# Side-chain substitutions in a minibinder against IacB

This site on the IacB protein asks a binder to handle different kinds of chemistry at once. Aromatic and aliphatic side chains, which tend to favour burial, share the surface with aspartates and exposed backbone groups, which need water or a polar partner. A binder has to cover the former without stranding the latter.

The starting design is a helical minibinder of 72 residues. All structures and outcomes here are computed rather than measured, so real binding may differ.

Target sequence: MEAKKSLRVLFCMGINQNFFDAEPAEAKAVWAAFGEMWNGIHDLPGVHVFGNLDDDQSMVGPSAGWPWTTYLLADVPDIETVHAACNLFRTTVVGEGPYKLWKYCKVEARVGRELIIQR

Starting binder sequence: SELEFKKVQLRMHVREMRRILRADPNADQTPDFQRNFAKAQKLLREILAAAGISQEGITFEILVDYVERHLN

Predicted structure:
């Protein structure tokens, strides 16, 4: 029986000015919520994370208007799971609320397949 | 700890400032850059004060150097 093919997904994450303008206690709560969301992606059934990076060291090439700073590469079992991962930004509470992580961060998923190039 | 989180915040503000300048090298006078700069200056002062160090005149170059030498 052939194994069901998973989707190869790059989750691109960005941080907006609401985080950078936040007072220290709020910024700490956002960071904790980001961690909860991050762990939540890893814990979704069938998700296999290959790695992550940020682009803090350098950006080479044309990057004007590029809103993403943090990247998570994973195999994900289906499109419903991709939506569940992205929805964690909308459902993860910051501190005591009422605000959710989405107020401070954004996510976009690039959904594809393993790229095979003969060498 | 509160000190370790200040270091995380400092690194993030400096990264955002570098991103702003990469998009537009003349953007150092924009409100977004200047708000990040003010917060980064305050954070570095607090981090240094915890180590018993007083630093006057914290420039963008000083912030970048601190992050590169101590936080990356």
């Amino acid at each position: 029986m052939e194994a069901k093919k998973s989707l190869r997904v790059l989750f691109c994450m960005g941080i907006n000015q609401n985080f950078f303008d936040a007072e220290p206690a709020e910024a700490k709560a956002v960071w904790a919520a980001f961690g909860e969301m991050w762990n939540g992606i890893h814990d979704l059934p069938g998700v296999h994370v290959f790695g992550n990076l940020d682009d803090d060291q350098s950006m080479v090439g044309p990057s004007a208007g590029w809103p993403w700073t943090t990247y998570l590469l994973a195999d994900v079992p289906d499109i419903e799971t991709v939506h569940a991962a992205c929805n964690l930004f909308r459902t993860t509470v910051v501190g005591e609320g009422p605000y959710k992580l989405w107020k401070y961060c954004k996510v976009e998923a690039r959904v594809g397949r393993e790229l095979i190039i003969q060498r | 700890s509160e000190l370790e989180f200040k270091k995380v915040q400092l690194r993030m503000h400096v990264r955002e400032m570098r991103r702003i300048l990469r998009a537009d090298p003349n953007a150092d006078q924009t409100p977004d850059f200047q708000r990040n700069f003010a917060k980064a200056q305050k954070l570095l002062r607090e981090i240094l004060a915890a180590a018993g160090i007083s630093q006057e005149g914290i420039t963008f170059e000083i912030l970048v150097d601190y992050v590169e030498r101590h936080l990356n």

Each mutant carries one substitution and is compared with the working design, meaning the best sequence up to that point.

## 1. Arg18Glu

Swapped into the working design, Arg18Glu does not alter predicted binding. The binder's Arg18, on helix 1, only grazes target Asp56 and Gln57, and glutamate finds no lasting partner. Elsewhere, binder Arg15 gains a hydrogen bond to the backbone of target Asp56, while binder Lys39 loses one to that of target Phe20. The position seems too peripheral for charge reversal to matter, and Arg18 stays.

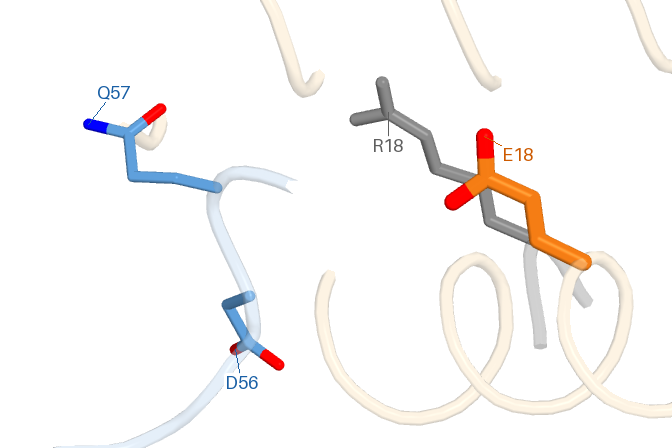
Arg18Glu near target Asp56 and Gln57, with the old side chain in gray, the new one in orange and target residues in blue. Here and below, any dashes link polar atoms that lie close in one sampled model; the text follows the consensus of the predictions, so the two can differ.

## 2. Met12His

With Met12His, the binder is predicted to hold the target far more loosely. Met12, on helix 1, nestles among target Ile15, Phe19 and Trp31. The mutant cannot be placed reliably on the target, so its contacts are unknown. A polar, rigid imidazole probably suits this hydrophobic patch much less than flexible methionine does. Met12 is retained.

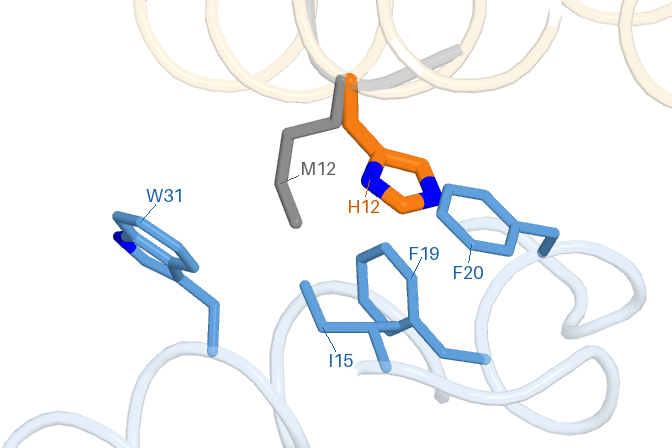
Met12His laid onto the earlier design's pose, with target Ile15, Phe19, Phe20 and Trp31.

## 3. His13Ile

Introduced into the binder, His13Ile gives an improved predicted affinity. Both side chains rest against target Phe20 from helix 1, and the nonpolar isoleucine is plausibly the better companion for that ring. Binder Asn36 also gains a hydrogen bond to target Gln17, while binder Lys39 loses its hold on target Asp21. Ile13 enters the working design.

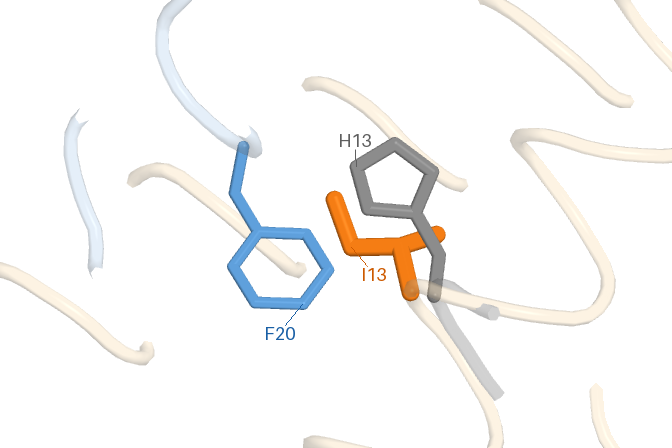
His13Ile beside target Phe20.

## 4. Ala23Asp

For Ala23Asp, the computed verdict is neutral for binding. Ala23, on helix 1, skims the target loop at Ser63, Ala64 and Gly65. Aspartate leans on target Ala64 and hydrogen-bonds to the Gly65 backbone, but this may only repay the cost of stripping water from a carboxylate. Ala23 stays.

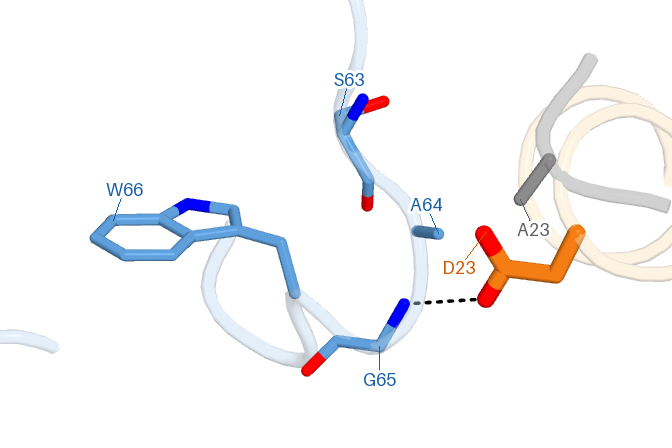
Ala23Asp with target Ser63, Ala64, Gly65 and Trp66.

## 5. Arg15Glu

The call on Arg15Glu is worse predicted binding. From helix 1, Arg15 forms salt bridges with target Asp55 and Asp56 and lies against Asp56 and Thr69. Glutamate still touches Asp56, but now brings a negative charge up to it. Trading attraction for repulsion is the likely cause, though binder Arg22 also loses contact with target Met59. Arg15 is kept.

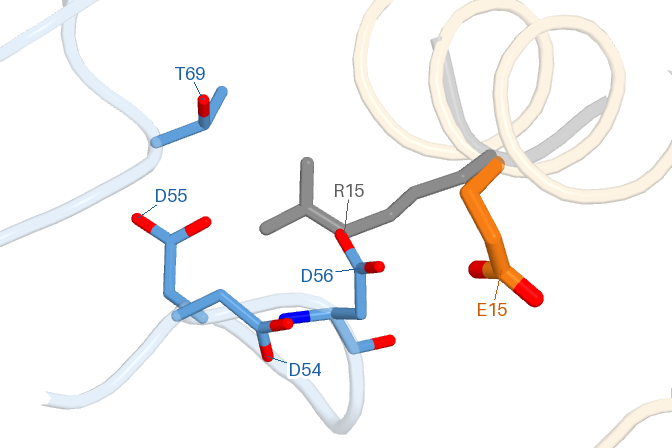
Arg15Glu with target Asp54, Asp55, Asp56 and Thr69.

## 6. Phe5Thr

Under Phe5Thr, interaction with the target is expected to be disfavoured. Phe5, early in helix 1, lies against target Ala27, Lys28 and Trp31. Threonine touches target Pro24, Ala27 and Lys28 but no longer reaches Trp31. A small polar side chain presumably cannot replace the broad contact between aromatic rings. Phe5 remains.

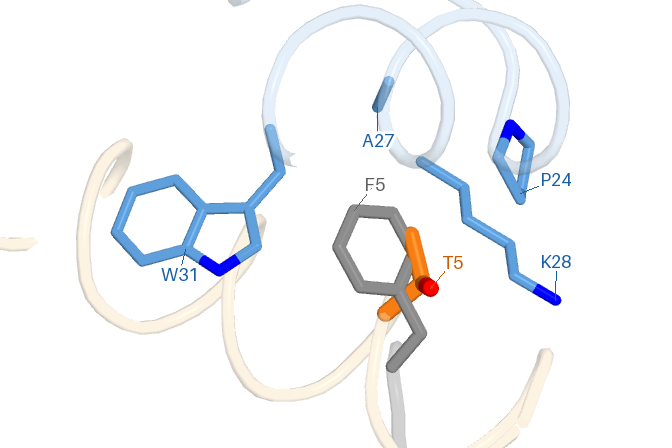
Phe5Thr with target Pro24, Ala27, Lys28 and Trp31.

## 7. Arg35Tyr

Swapped into the working design, Arg35Tyr impairs modelled binding. Arg35, on helix 2, makes a salt bridge with target Asp21. Tyrosine stays in contact with that aspartate but offers no countercharge, which suggests that the ion pair matters more than simply covering the residue. Arg35 is retained.

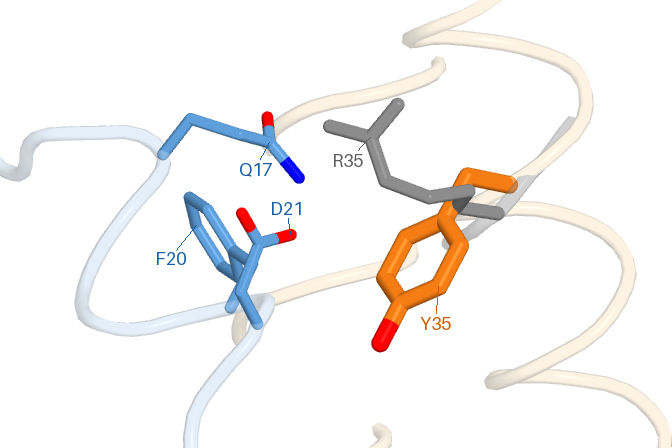
Arg35Tyr with target Gln17, Phe20 and Asp21.

## 8. Ile13Phe

With Ile13Phe, the binder is predicted to hold the target more tightly. This helix 1 position still meets target Phe20. Binder Ala23 now also touches target Ala64, and binder Lys39 regains its hydrogen bond to the backbone of target Asp21. The progression from histidine through isoleucine to phenylalanine suggests that a large nonpolar surface is what counts here. Phe13 is carried forward.

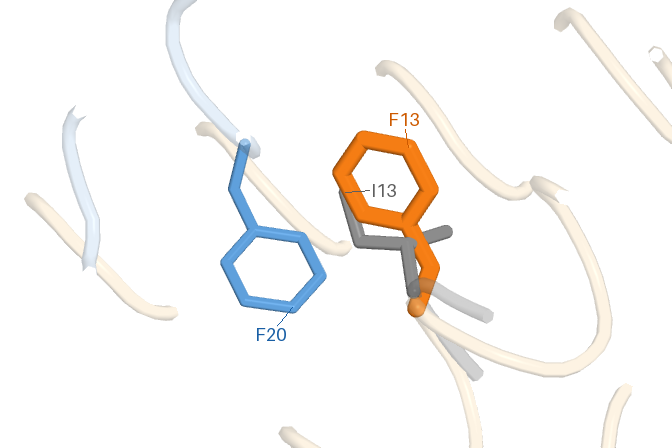
Ile13Phe beside target Phe20.

## 9. Glu2Gln

Introduced into the binder, Glu2Gln leaves the computed affinity conserved. Glu2, at the start of helix 1, forms a salt bridge with target Lys28, whereas glutamine makes no persistent contact. Binder Ala23 also slips away from target Ala64. An ion pair at the end of a helix may be too exposed to water to contribute much. Glu2 stays.

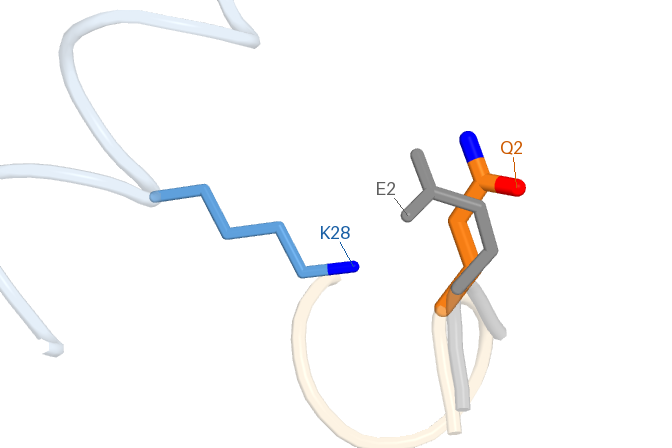
Glu2Gln near target Lys28.

## 10. Phe5Ile

For Phe5Ile, the predicted verdict is destabilizing for binding. Isoleucine keeps none of the contacts that this helix 1 phenylalanine makes with target Ala27, Lys28 and Trp31, and binder Ala23 loses target Ala64. Taken with the threonine mutant, this implies that hydrophobicity alone is insufficient and that the ring's reach or flat shape matters. Phe5 is kept.

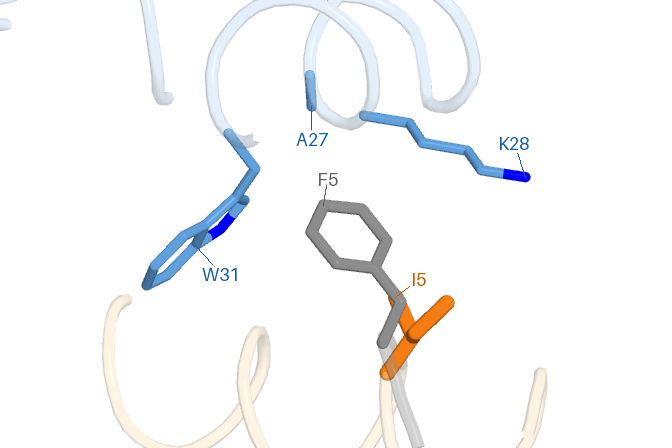
Phe5Ile with target Ala27, Lys28 and Trp31.

## 11. Ile20Arg

The call on Ile20Arg is better predicted binding. Ile20, on helix 1, has no regular partner on the target, while arginine hydrogen-bonds to target Gln17. The gain could come from that bond or from replacing a hydrophobic side chain that the interface does not use, and this mutant cannot separate the two. Arg20 joins the working design.

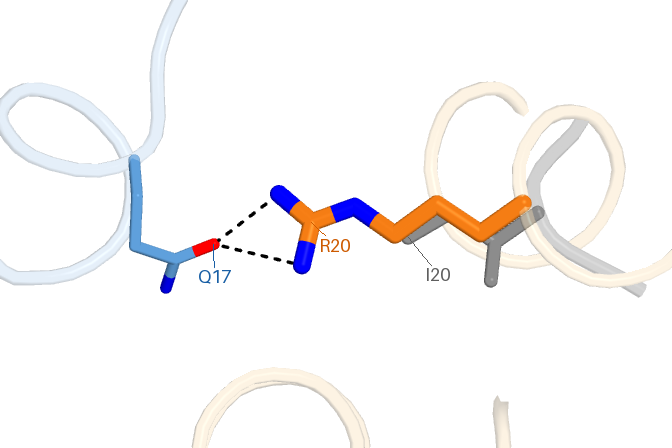
Ile20Arg near target Gln17.

## 12. Val8Met

Under Val8Met, interaction with the target is expected to be unaffected. Valine and methionine both touch target Trp31 from helix 1, but in the mutant binder Met12 loses its own contact with that ring. The longer side chain may simply redistribute coverage of the tryptophan. Val8 remains.

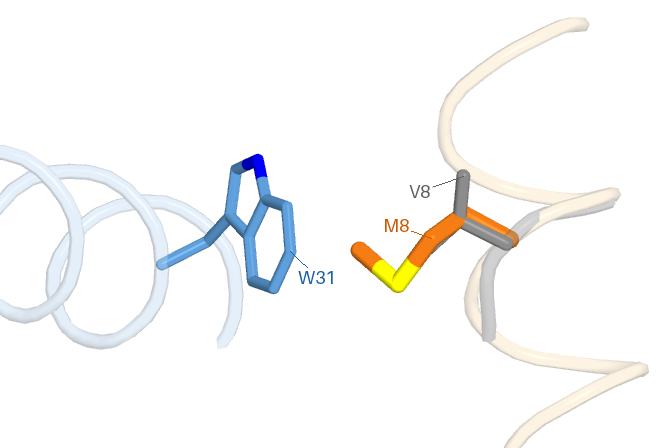
Val8Met beside target Trp31.

## 13. Glu16Ser

Swapped into the working design, Glu16Ser does not change modelled binding. Either residue sits against target Phe20 from helix 1. With serine present, binder Arg19 gains a salt bridge to target Asp55 and a hydrogen bond to the backbone of target Trp68. The contacts do not explain why these additions bring no benefit. Glu16 stays.

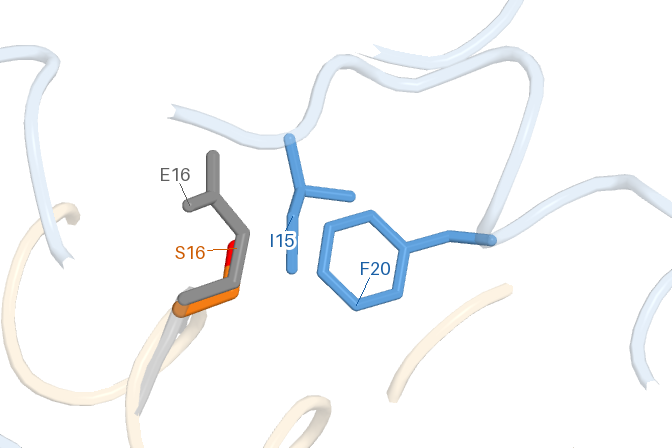
Glu16Ser with target Ile15 and Phe20.

## 14. Ala51Glu

With Ala51Glu, the binder is predicted to hold the target about as well as the working design does. Neither side chain engages the target from this part of helix 2, which fits the result. Elsewhere, binder Arg19 picks up target Pro67 and binder Met12 loses target Trp31. Ala51 is retained.

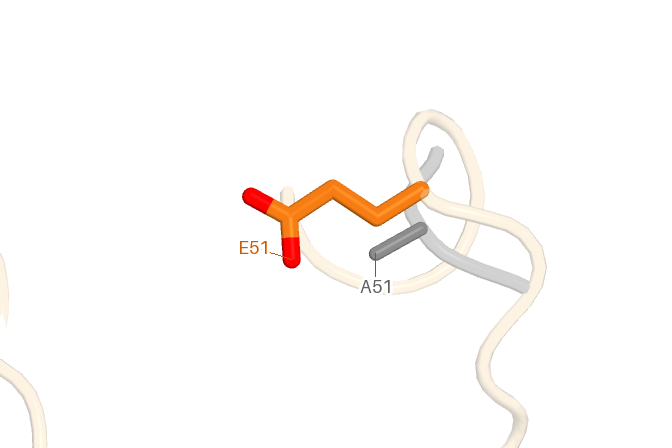
Ala51Glu, with no target residue close enough to be drawn.

## 15. Asn72His

Introduced into the binder, Asn72His gives an essentially unchanged predicted affinity. Asn72, in the loop that ends the binder, brushes target Asp56 and Gln57, and histidine brushes only Gln57. Such glancing contact probably contributes little in either form. Asn72 is kept.

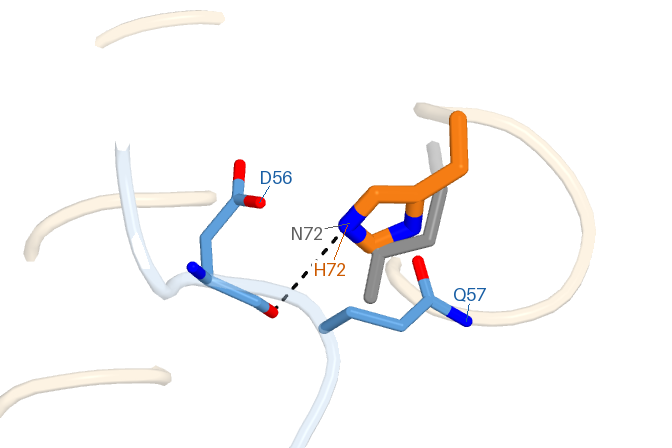
Asn72His near target Asp56 and Gln57.

## 16. Arg15Lys

For Arg15Lys, the modelled verdict is neutral for binding. In the current working design, Arg15 on helix 1 forms salt bridges with target Asp54 and Asp55 and lies against Asp56 and Thr69. Lysine gives up Asp55, keeps the rest and adds a hydrogen bond to Thr69. Set beside the glutamate mutant, this suggests a need for positive charge on a long side chain, which either residue meets. Arg15 stays.

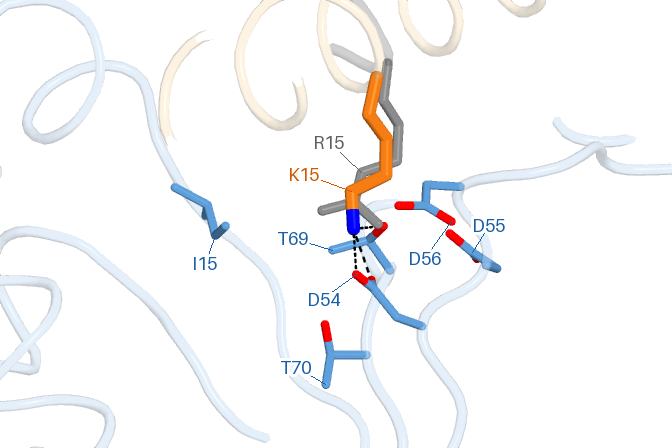
Arg15Lys with target Ile15, Asp54, Asp55, Asp56, Thr69 and Thr70.

## 17. Asp32Glu

The call on Asp32Glu is no difference in predicted binding. Both acids rest against target Gln17 from helix 2, so the extra methylene appears easy to accommodate. Binder Met12 loses contact with target Trp31, again with no evident penalty. Asp32 remains.

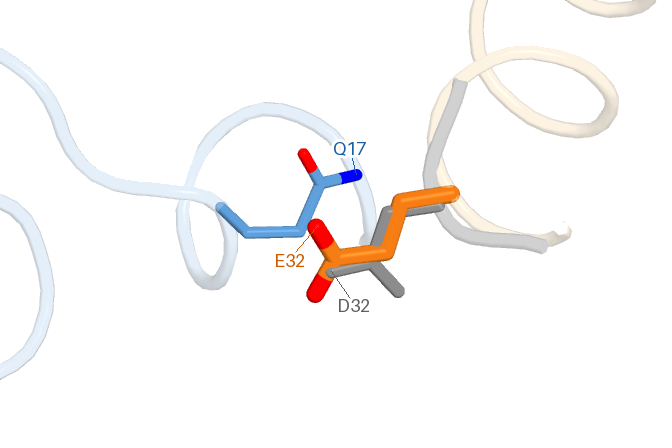
Asp32Glu beside target Gln17.

## 18. Arg20Asn

Under Arg20Asn, interaction with the target is expected to be unaffected. Asparagine at this helix 1 position loses the hydrogen bond to target Gln17 and finds no replacement, while binder Arg19 gains contact with target Thr69. The bond therefore looks dispensable, and arginine's advantage over isoleucine may owe more to polarity in general. Arg20 is retained.

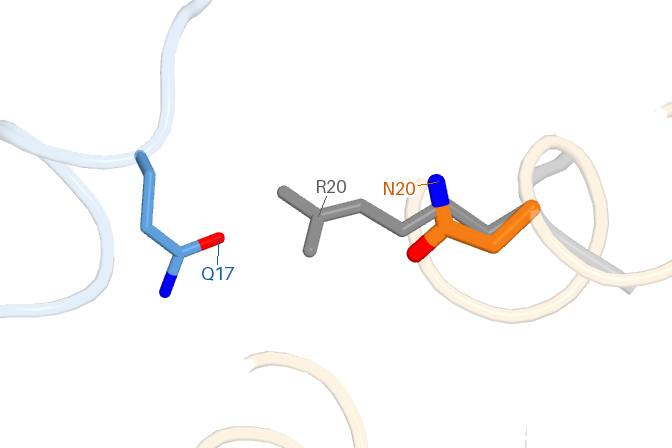
Arg20Asn near target Gln17.

## The resulting design

The best design overall is the one from mutant 11, which differs from the start by His13Phe and Ile20Arg. Its predicted binding is far better than that of the starting design, and its interface is modelled with confidence.

Final binder sequence: SELEFKKVQLRMFVREMRRRLRADPNADQTPDFQRNFAKAQKLLREILAAAGISQEGITFEILVDYVERHLN

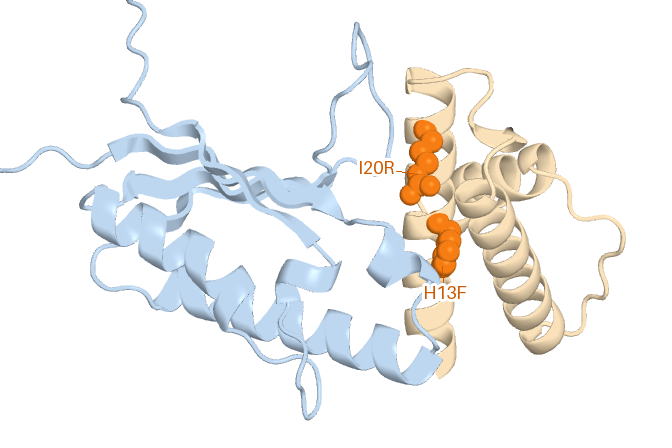
The whole final complex, with the target in pale blue, the binder in pale orange and the changed side chains, Phe13 and Arg20, as orange spheres.

## What IacB wants from a binder

The predictions favour a helix that presents sizeable nonpolar side chains to the target's aromatic residues. Binder position 5 does best with phenylalanine reaching target Trp31, and position 12 with methionine among target Ile15, Phe19 and Trp31. At position 13, facing target Phe20, phenylalanine outranks isoleucine, which outranks histidine.

They also favour positive charge opposite the target's aspartates: arginine or lysine at binder position 15 for the run from Asp54 to Asp56, and arginine at position 35 for Asp21. Binder position 20 appears to prefer a polar residue, with arginine and asparagine about equal.

The choices to avoid, by these predictions, are histidine at binder position 12 above all, followed by shorter branched side chains at 5, an acid at 15 and uncharged tyrosine at 35. Binder positions 2, 8, 16, 18, 23, 32, 51 and 72 tolerate the substitutions tried. Several of those mutants gain or lose a hydrogen bond or salt bridge with no change in predicted binding, so an added polar contact is not in itself a sign of a better design.